Interviewer: The starting design is an antibody Fv, with heavy (HC) and light (LC) variable domains: VH: QVQLVQSGAEVKKPGSSVKVSCKASGGSISNLAISWVRQAPGQGLEWMGWIIAIIDQINYAQKFQGRVIITADESSNTAYMELNSLKSEDTAVYYCAKLKQHYSFRAREQRLIALEIWGQGTMVTVSS VL: DIVLTQTPLSLPVSLGDQASISCRSSQSLLDSLGNNWLHWYLQKPGQSPKLLIYKASNRFSGVPDRFSGSGSGTDFTLKISRVEAEDLGVYFCSQSLSNENFTFGAGTKLELK

Its target is a nucleotidyltransferase domain-containing protein from a Chloroflexota bacterium: MQSDASAMISEAKHAILEKAGKHVRLLVLYGSEARREATPESDIDLLVVLDVRDASAEQLMEDAVYDVMWKHGFPRLVSLCFMTAGDFQRQSQRGYSFVRNVEEEGIVLWQAA

Folding the sequences together gives this model.
């Protein structure tokens, strides 16, 4: 039986991909939920890696995730962070801590072929 | 932080099944890559399979395909390994363990590395 | 399956000795990115195995620096610079070249003379 957090994560993934999946290269759960340090009140942090930044596509994804939170009655917040594949690769090569933590601790929910 | 606590020892007859539980604390079972490994007396370690429940991925070792069922129950924060059609050679200590993971963006690859956190083990004895 | 051959199978030592354990793989464990997918565990009497070294040479958190791993491709070595009583037990190598097939060496028992 999935918990509310697991259900919200699965629904958020689905909603993001339905609304703007052609823009998305990688979807990763990170932060306290991925580190297994989350509390019932902790945010659920999702990294959305795009080919390019696109304000309209990003807003569609934010709106879709907001609807998921509304459906569940906001037991937890789902927070989206956007970056490009180029930026992710550059930061990975330079060893920047955010991207290093995503690679070491994150859970890849979906990845384009 | 993460701890894995397994169910107690079991004695089983040939032909029956066993279901070993592995309860996580300090983290959500669905977010962990949970592997099952067994160790028969006088033999080495054998990997049986793993599950990552949040992404609905399960892999079984070929030797156990068709006899093993690995599951996770989110509400109890517990993973399970069920081994069917038991034989005396299935007598072993069964471990659950959390796999260390790494994502390589350059390789586009989620890798499962090594078993970093182990349960205490569950002795399963199959005898007539 | 990838076969891992450990030598010796039994290694008698005195406390304070250096110890060296070999693991040879039937196939190269070196991938195209330069990673060696070979790991070392210690199982003390009556306990679960514990991870010591991952990816040939990386010490896992909390592992004393007297443990070191080296090697590449098919030949790997675990060294203990000064054996202590808590180091006694069985050492296993393992490989994870593929996420779908993990294998283990037969073990090397480190024991007092």
């Amino acid at each position: 039986m999935q918990s509310d957090a697991s259900a919200m994560i699965s629904e958020a993934k689905h909603a993001i991909l339905e609304k703007a999946g052609k823009h998305v290269r990688l979807l990763v759960l990170y932060g306290s939920e991925a580190r297994r340090e989350a509390t019932p009140e902790s945010d659920i942090d999702l990294l959305v890696v795009l080919d390019v930044r696109d304000a309209s596509a990003e807003q569609l994804m934010e709106d879709a995730v907001y609807d998921v939170m509304w459906k569940h009655g906001f037991p937890r917040l789902v927070s989206l962070c956007f970056m490009t594949a180029g930026d992710f690769q550059r930061q990975s090569q330079r060893g920047y801590s955010f991207v290093r933590n995503v690679e070491e601790e994150g859970i890849v929910l979906w990845q384009a072929a | 932080q993460v701890q894995l606590v397994q169910s107690g020892a079991e004695v089983k007859k040939p032909g029956s099944s066993v279901k070993v539980s592995c309860k996580a604390s300090g983290g959500s079972i669905s977010n962990l890559a949970i592997s099952w490994v067994r160790q028969a007396p006088g033999q080495g370690l054998e990997w049986m399979g793993w599950i990552i429940a949040i992404i609905d991925q399960i892999n079984y070792a070929q030797k156990f395909q068709g006899r093993v069922i690995i599951t996770a129950d989110e509400s109890s924060n517990t993973a399970y390994m069920e081994l069917n059609s038991l034989k005396s050679e299935d007598t072993a200590v069964y471990y659950c363990a959390k796999l260390k993971q790494h994502y390589s963006f350059r390789a586009r690859e989620q890798r499962l590395i090594a078993l970093e956190i182990w349960g205490q083990g569950t002795m399963v004895t199959v005898s007539s | 399956d990838i076969v891992l051959t450990q030598t010796p199978l039994s290694l008698p030592v005195s406390l304070g000795d250096q110890a060296s354990i070999s693991c040879r793989s039937s196939q190269s464990l070196l991938d195209s990115l330069g990673n060696n997918w070979l790991h070392w565990y210690l199982q003390k009497p009556g306990q679960s195995p514990k991870l010591l070294i991952y990816k040939a040479s990386n010490r896992f958190s909390g592992v004393p620096d007297r443990f070191s791993g080296s090697g590449s491709g098919t030949d790997f070595t675990l060294k203990i610079s000064r054996v202590e009583a808590e180091d006694l037990g069985v050492y296993f190598c393992s490989q994870s070249l593929s996420n779908e097939n993990f294998t283990f060496g037969a073990g090397t028992k480190l024991e007092l003379k």

How does the antibody sit?

Designer: Every structure and binding effect here is computed, not measured. Numbering runs sequentially along each chain, without an antibody scheme.

The HC makes the contacts. In CDR-H3, HC Y103 lies against target L26, V108 and Q111, and HC F105 against target L26, A85, F88 and Q89. CDR-H2 meets target I9 and L109, while CDR-H1 reaches target E33, R36 and I107. Each round mutates the incumbent, the best design so far.

Interviewer: The first round is HC K98I+Y103E. In CDR-H3, K98 sits near the like-charged target R36, while Y103 supplements its packing with hydrogen bonds to target Q111 and the backbone of target E103. Is predicted binding lower or higher?

Designer: Far lower, with no reliable pose. Replacing an aromatic ring with a charge beside hydrophobic residues probably outweighs any relief from repulsion, though the mutations aren't separated.

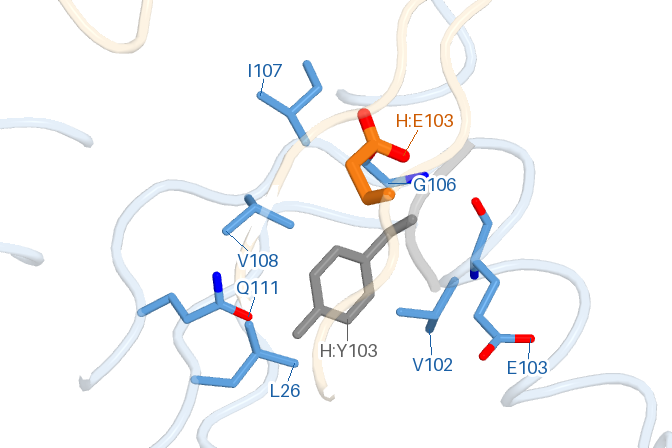
HC Y103E is overlaid on the earlier pose near target L26, V108 and Q111, with the old side chain gray, the new orange and the target blue. Throughout, dashed lines are the polar contacts of just the one model drawn; the text counts only contacts that most of the models share.

Interviewer: In HC G27K+E109P, the CDR-H1 glycine grazes target R36, and the CDR-H3 glutamate grazes target Q111. Keep or toss?

Designer: Toss; predicted binding worsens sharply, and the placement is uncertain. Lysine may repel target R36, or proline may distort CDR-H3.

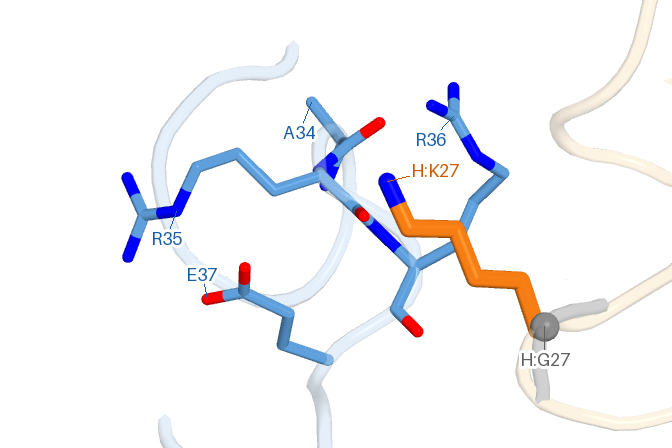
HC G27K is overlaid on the earlier pose near target R35, R36 and E37.

Interviewer: HC L32P+I54F changes a CDR-H1 leucine resting on target R36 and a CDR-H2 isoleucine against target I9 and L109. Is the modelled effect on affinity enhancing, neutral or detrimental?

Designer: Strongly detrimental. No convincing pose emerges. Proline could bend its loop, and phenylalanine could crowd a patch that fits isoleucine.

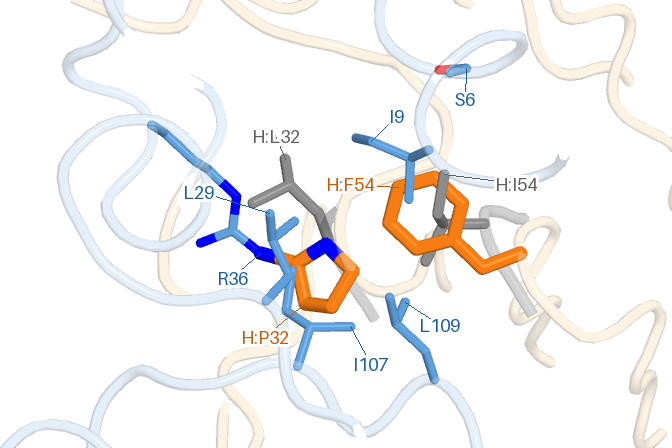
HC L32P+I54F appears with target I9, R36 and L109.

Interviewer: Take HC S30R+R108N. S30 in CDR-H1 brushes target S6, and R108 in CDR-H3 makes a backbone hydrogen bond to target Q111. Does the target get a stronger partner?

Designer: No, a weaker one is predicted, without a dependable pose. A backbone bond needn't require arginine, so the old contacts don't explain the loss.

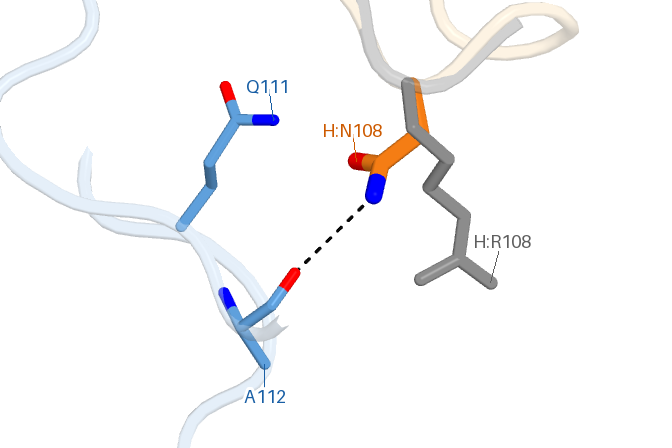
HC R108N is shown beside target Q111 and A112.

Interviewer: HC L32D+R106N replaces the leucine on target R36 and a CDR-H3 arginine with no lasting contact. Is computed binding lower or higher?

Designer: Lower, and the new contacts are uncertain. Aspartate might seem a natural partner for target R36, but this position may need bulk against that side chain.

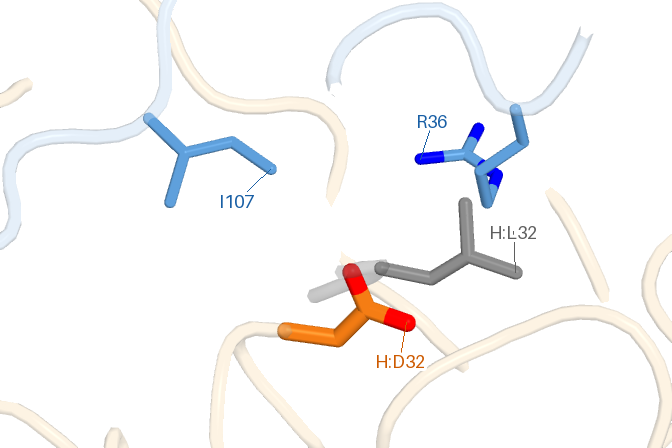
HC L32D appears with target R36 and I107.

Interviewer: What about HC N31R+F105W? N31 in CDR-H1 hydrogen-bonds to target E33 and touches target I107, while F105 occupies the patch around target F88. Keep or toss?

Designer: Keep; predicted binding improves, making this the incumbent. HC R31 forms a salt bridge with target E33 and a hydrogen bond with target S6. HC W105 retains the old packing, reaches target V49, and hydrogen-bonds to target Q89 and, through its backbone, target E103. Charge pairing and the larger ring may both help.

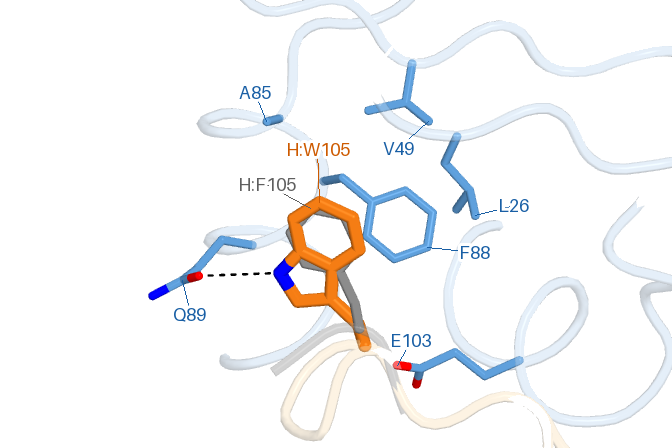
HC F105W is shown among target L26, V49, F88 and Q89.

Interviewer: In HC G27N+Y103N, the glycine now skims target Q2, and the tyrosine lies against target L26, E103, V108 and Q111. How would you classify the effect?

Designer: Highly detrimental to predicted affinity, with no trustworthy pose. Asparagine can hydrogen-bond, but probably cannot replace the ring's broad packing surface.

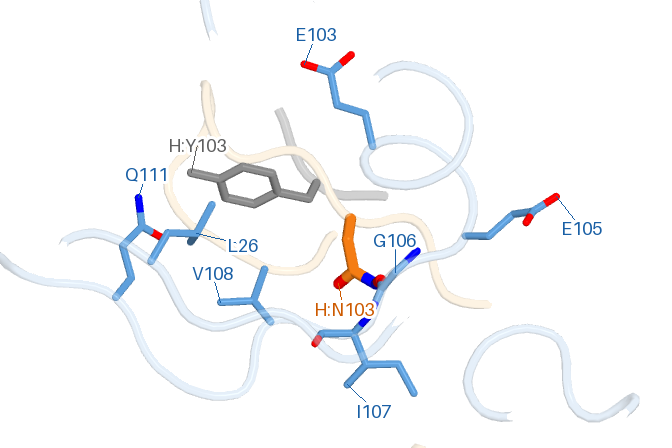
HC Y103N appears with target L26, E103, V108 and Q111.

Interviewer: With HC I52L+Q101K, the CDR-H2 isoleucine has no stable contact, and the CDR-H3 glutamine just reaches target E104. Is this a stronger partner than the incumbent?

Designer: Yes, a stronger one is predicted, and both mutations carry forward. HC L52 brushes target I107, and HC K101 brushes target E104, G106 and I107. Lysine may suit the nearby glutamate, but these faint contacts explain little, especially as HC V2 loses its packing against target R36, and HC I54 against target L109.

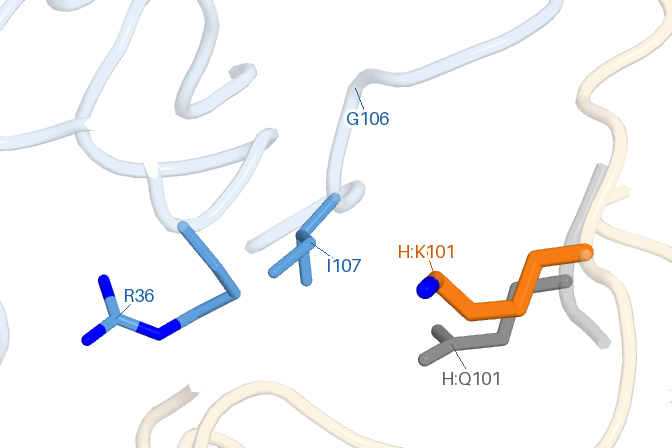
HC Q101K is shown with target R36, G106 and I107.

Interviewer: HC I54W+Y103N alters the isoleucine now against target S6 and I9, and the tyrosine on the target L26 patch. Lower or higher?

Designer: Predicted binding is far lower, and the pose is unresolved. Losing the tyrosine is again a likely cause, although tryptophan may also be too large.

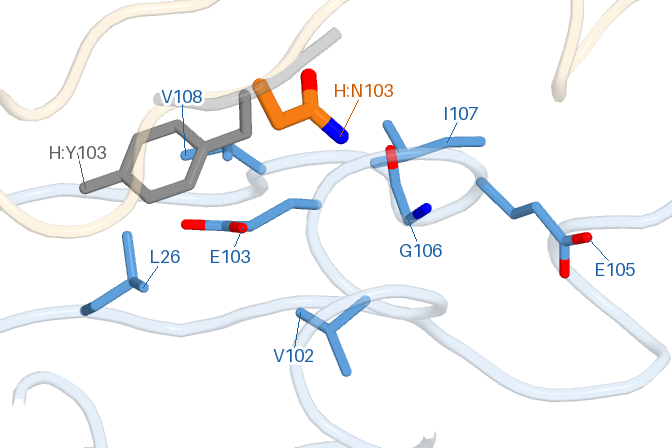
HC Y103N is overlaid on the earlier pose near target L26, E103 and V108.

Interviewer: In HC L32D+R108I, the leucine now only grazes target R36, and the arginine still has its backbone bond to target Q111. Keep or toss?

Designer: Toss; computed binding falls steeply, leaving no clear pose. Both positions have featured in earlier losses, so either side chain might help support its loop.

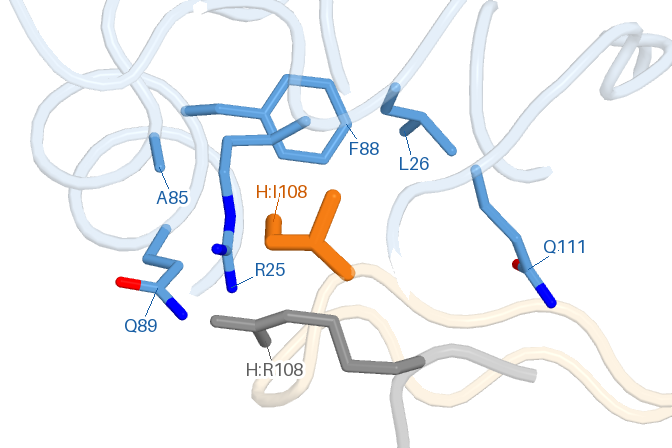
HC R108I appears with target L26, F88 and Q111.

Interviewer: HC S30N+E109T changes a serine now hydrogen-bonded to target S6 and the glutamate skimming target Q111. Enhancing, neutral or detrimental?

Designer: Detrimental to modelled affinity. HC N30 preserves the hydrogen bond, HC T109 has no persistent contact, and HC R31 no longer rests against target R36. These shifts offer no clear explanation.

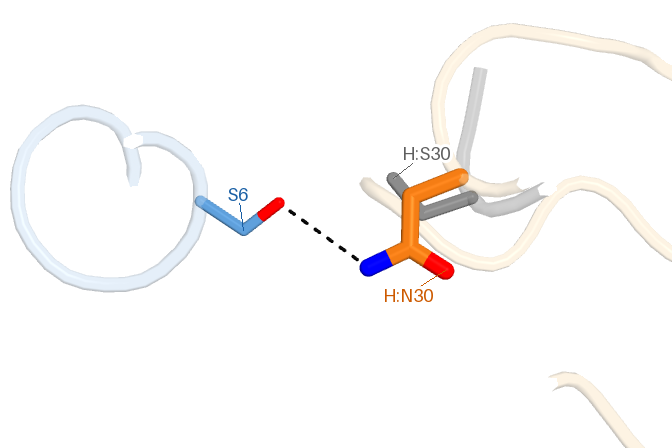
HC S30N is shown beside target S6.

Interviewer: For HC G27A+L52Y, the old residues lightly touch target R36 and I107, respectively. Does the target gain a stronger partner?

Designer: No, a roughly equivalent one is predicted, so the incumbent stays. HC A27 settles against target R36, and HC Y52 and K101 against target I107. Extra contact apparently doesn't guarantee a gain.

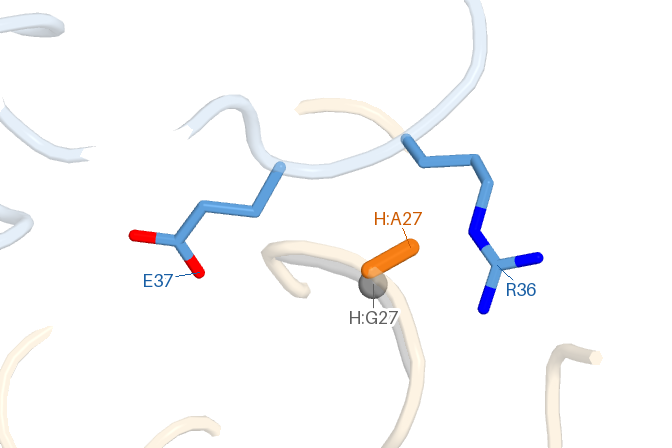
HC G27A appears with target R36 and E37.

Interviewer: HC A33V+L115F changes residues in CDR-H1 and CDR-H3 that make no consistent target contact. Is predicted binding lower or higher?

Designer: Higher, and this becomes the incumbent. Neither new residue engages the target steadily. However, HC K101 now packs against target I107, and target R36 lies by HC V2 and K98 instead of HC R31. The larger side chains may reposition the loops.

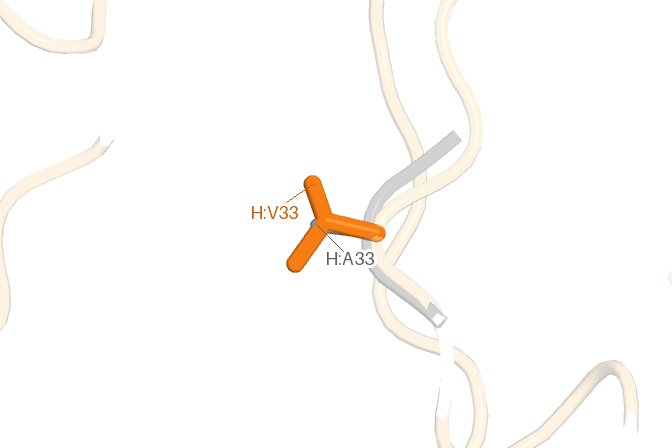
HC A33V is shown with no target residue close enough to draw.

Interviewer: In HC L32W+K98D, the leucine rests against target R36, and the lysine holds a like charge near it. Keep or toss?

Designer: Keep; predicted binding improves. HC W32 packs against target R36, and HC D98 forms a salt bridge with it. Turning repulsion into attraction plausibly helps, as might an aromatic face beside arginine, but neither mutation is tested alone.

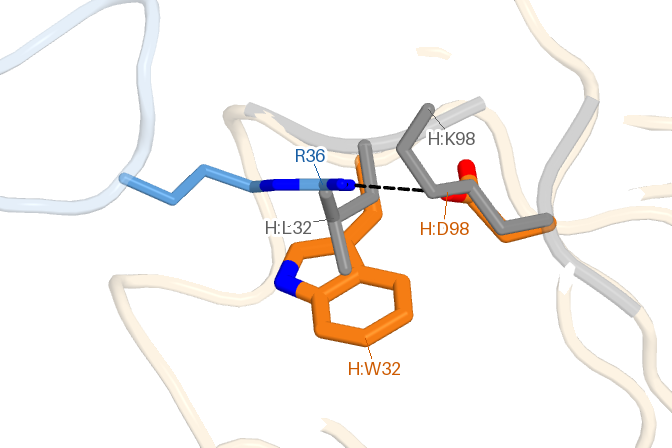
HC L32W+K98D appears with target R36.

Interviewer: Which design is best overall?

Designer: The one carrying HC N31R+L32W+A33V+I52L+K98D+Q101K+F105W+L115F, with the LC unchanged. It has a confidently modelled interface and is predicted to bind far better than the start: VH: QVQLVQSGAEVKKPGSSVKVSCKASGGSISRWVISWVRQAPGQGLEWMGWILAIIDQINYAQKFQGRVIITADESSNTAYMELNSLKSEDTAVYYCADLKKHYSWRAREQRLIAFEIWGQGTMVTVSS VL: DIVLTQTPLSLPVSLGDQASISCRSSQSLLDSLGNNWLHWYLQKPGQSPKLLIYKASNRFSGVPDRFSGSGSGTDFTLKISRVEAEDLGVYFCSQSLSNENFTFGAGTKLELK

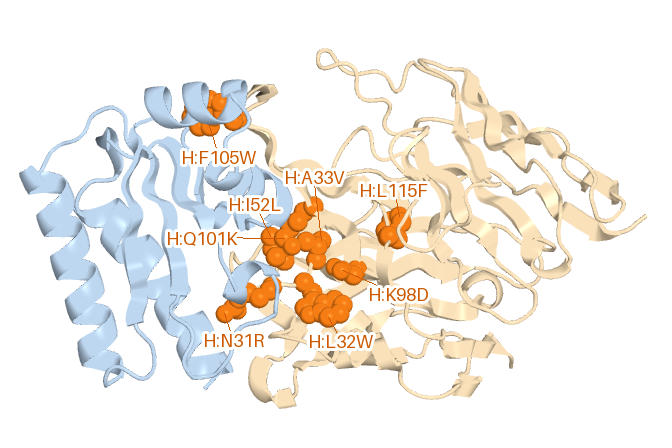
The whole final complex shows the target in pale blue, the binder in pale orange and the mutated side chains as orange spheres.

Interviewer: What does this target want from a binder?

Designer: The predictions favor aromatic rings on the hydrophobic surface around target L26, with tyrosine at HC 103 and tryptophan at HC 105. They favor complementary charges, HC R31 for target E33 and HC D98 for target R36, with a bulky hydrophobic residue at HC 32 alongside. Isoleucines at HC 54 and 55 cover target L109, while HC S30, H102, R108 and Q110 supply hydrogen bonds. Larger hydrophobic residues at HC 33 and 115 may help indirectly.

They disfavor designs with smaller polar residues at HC 103, aspartate or proline at HC 32, aromatics at HC 54, or the replacements tried at HC 30, 108 and 109. Because every mutation comes paired, each single-position preference remains an inference.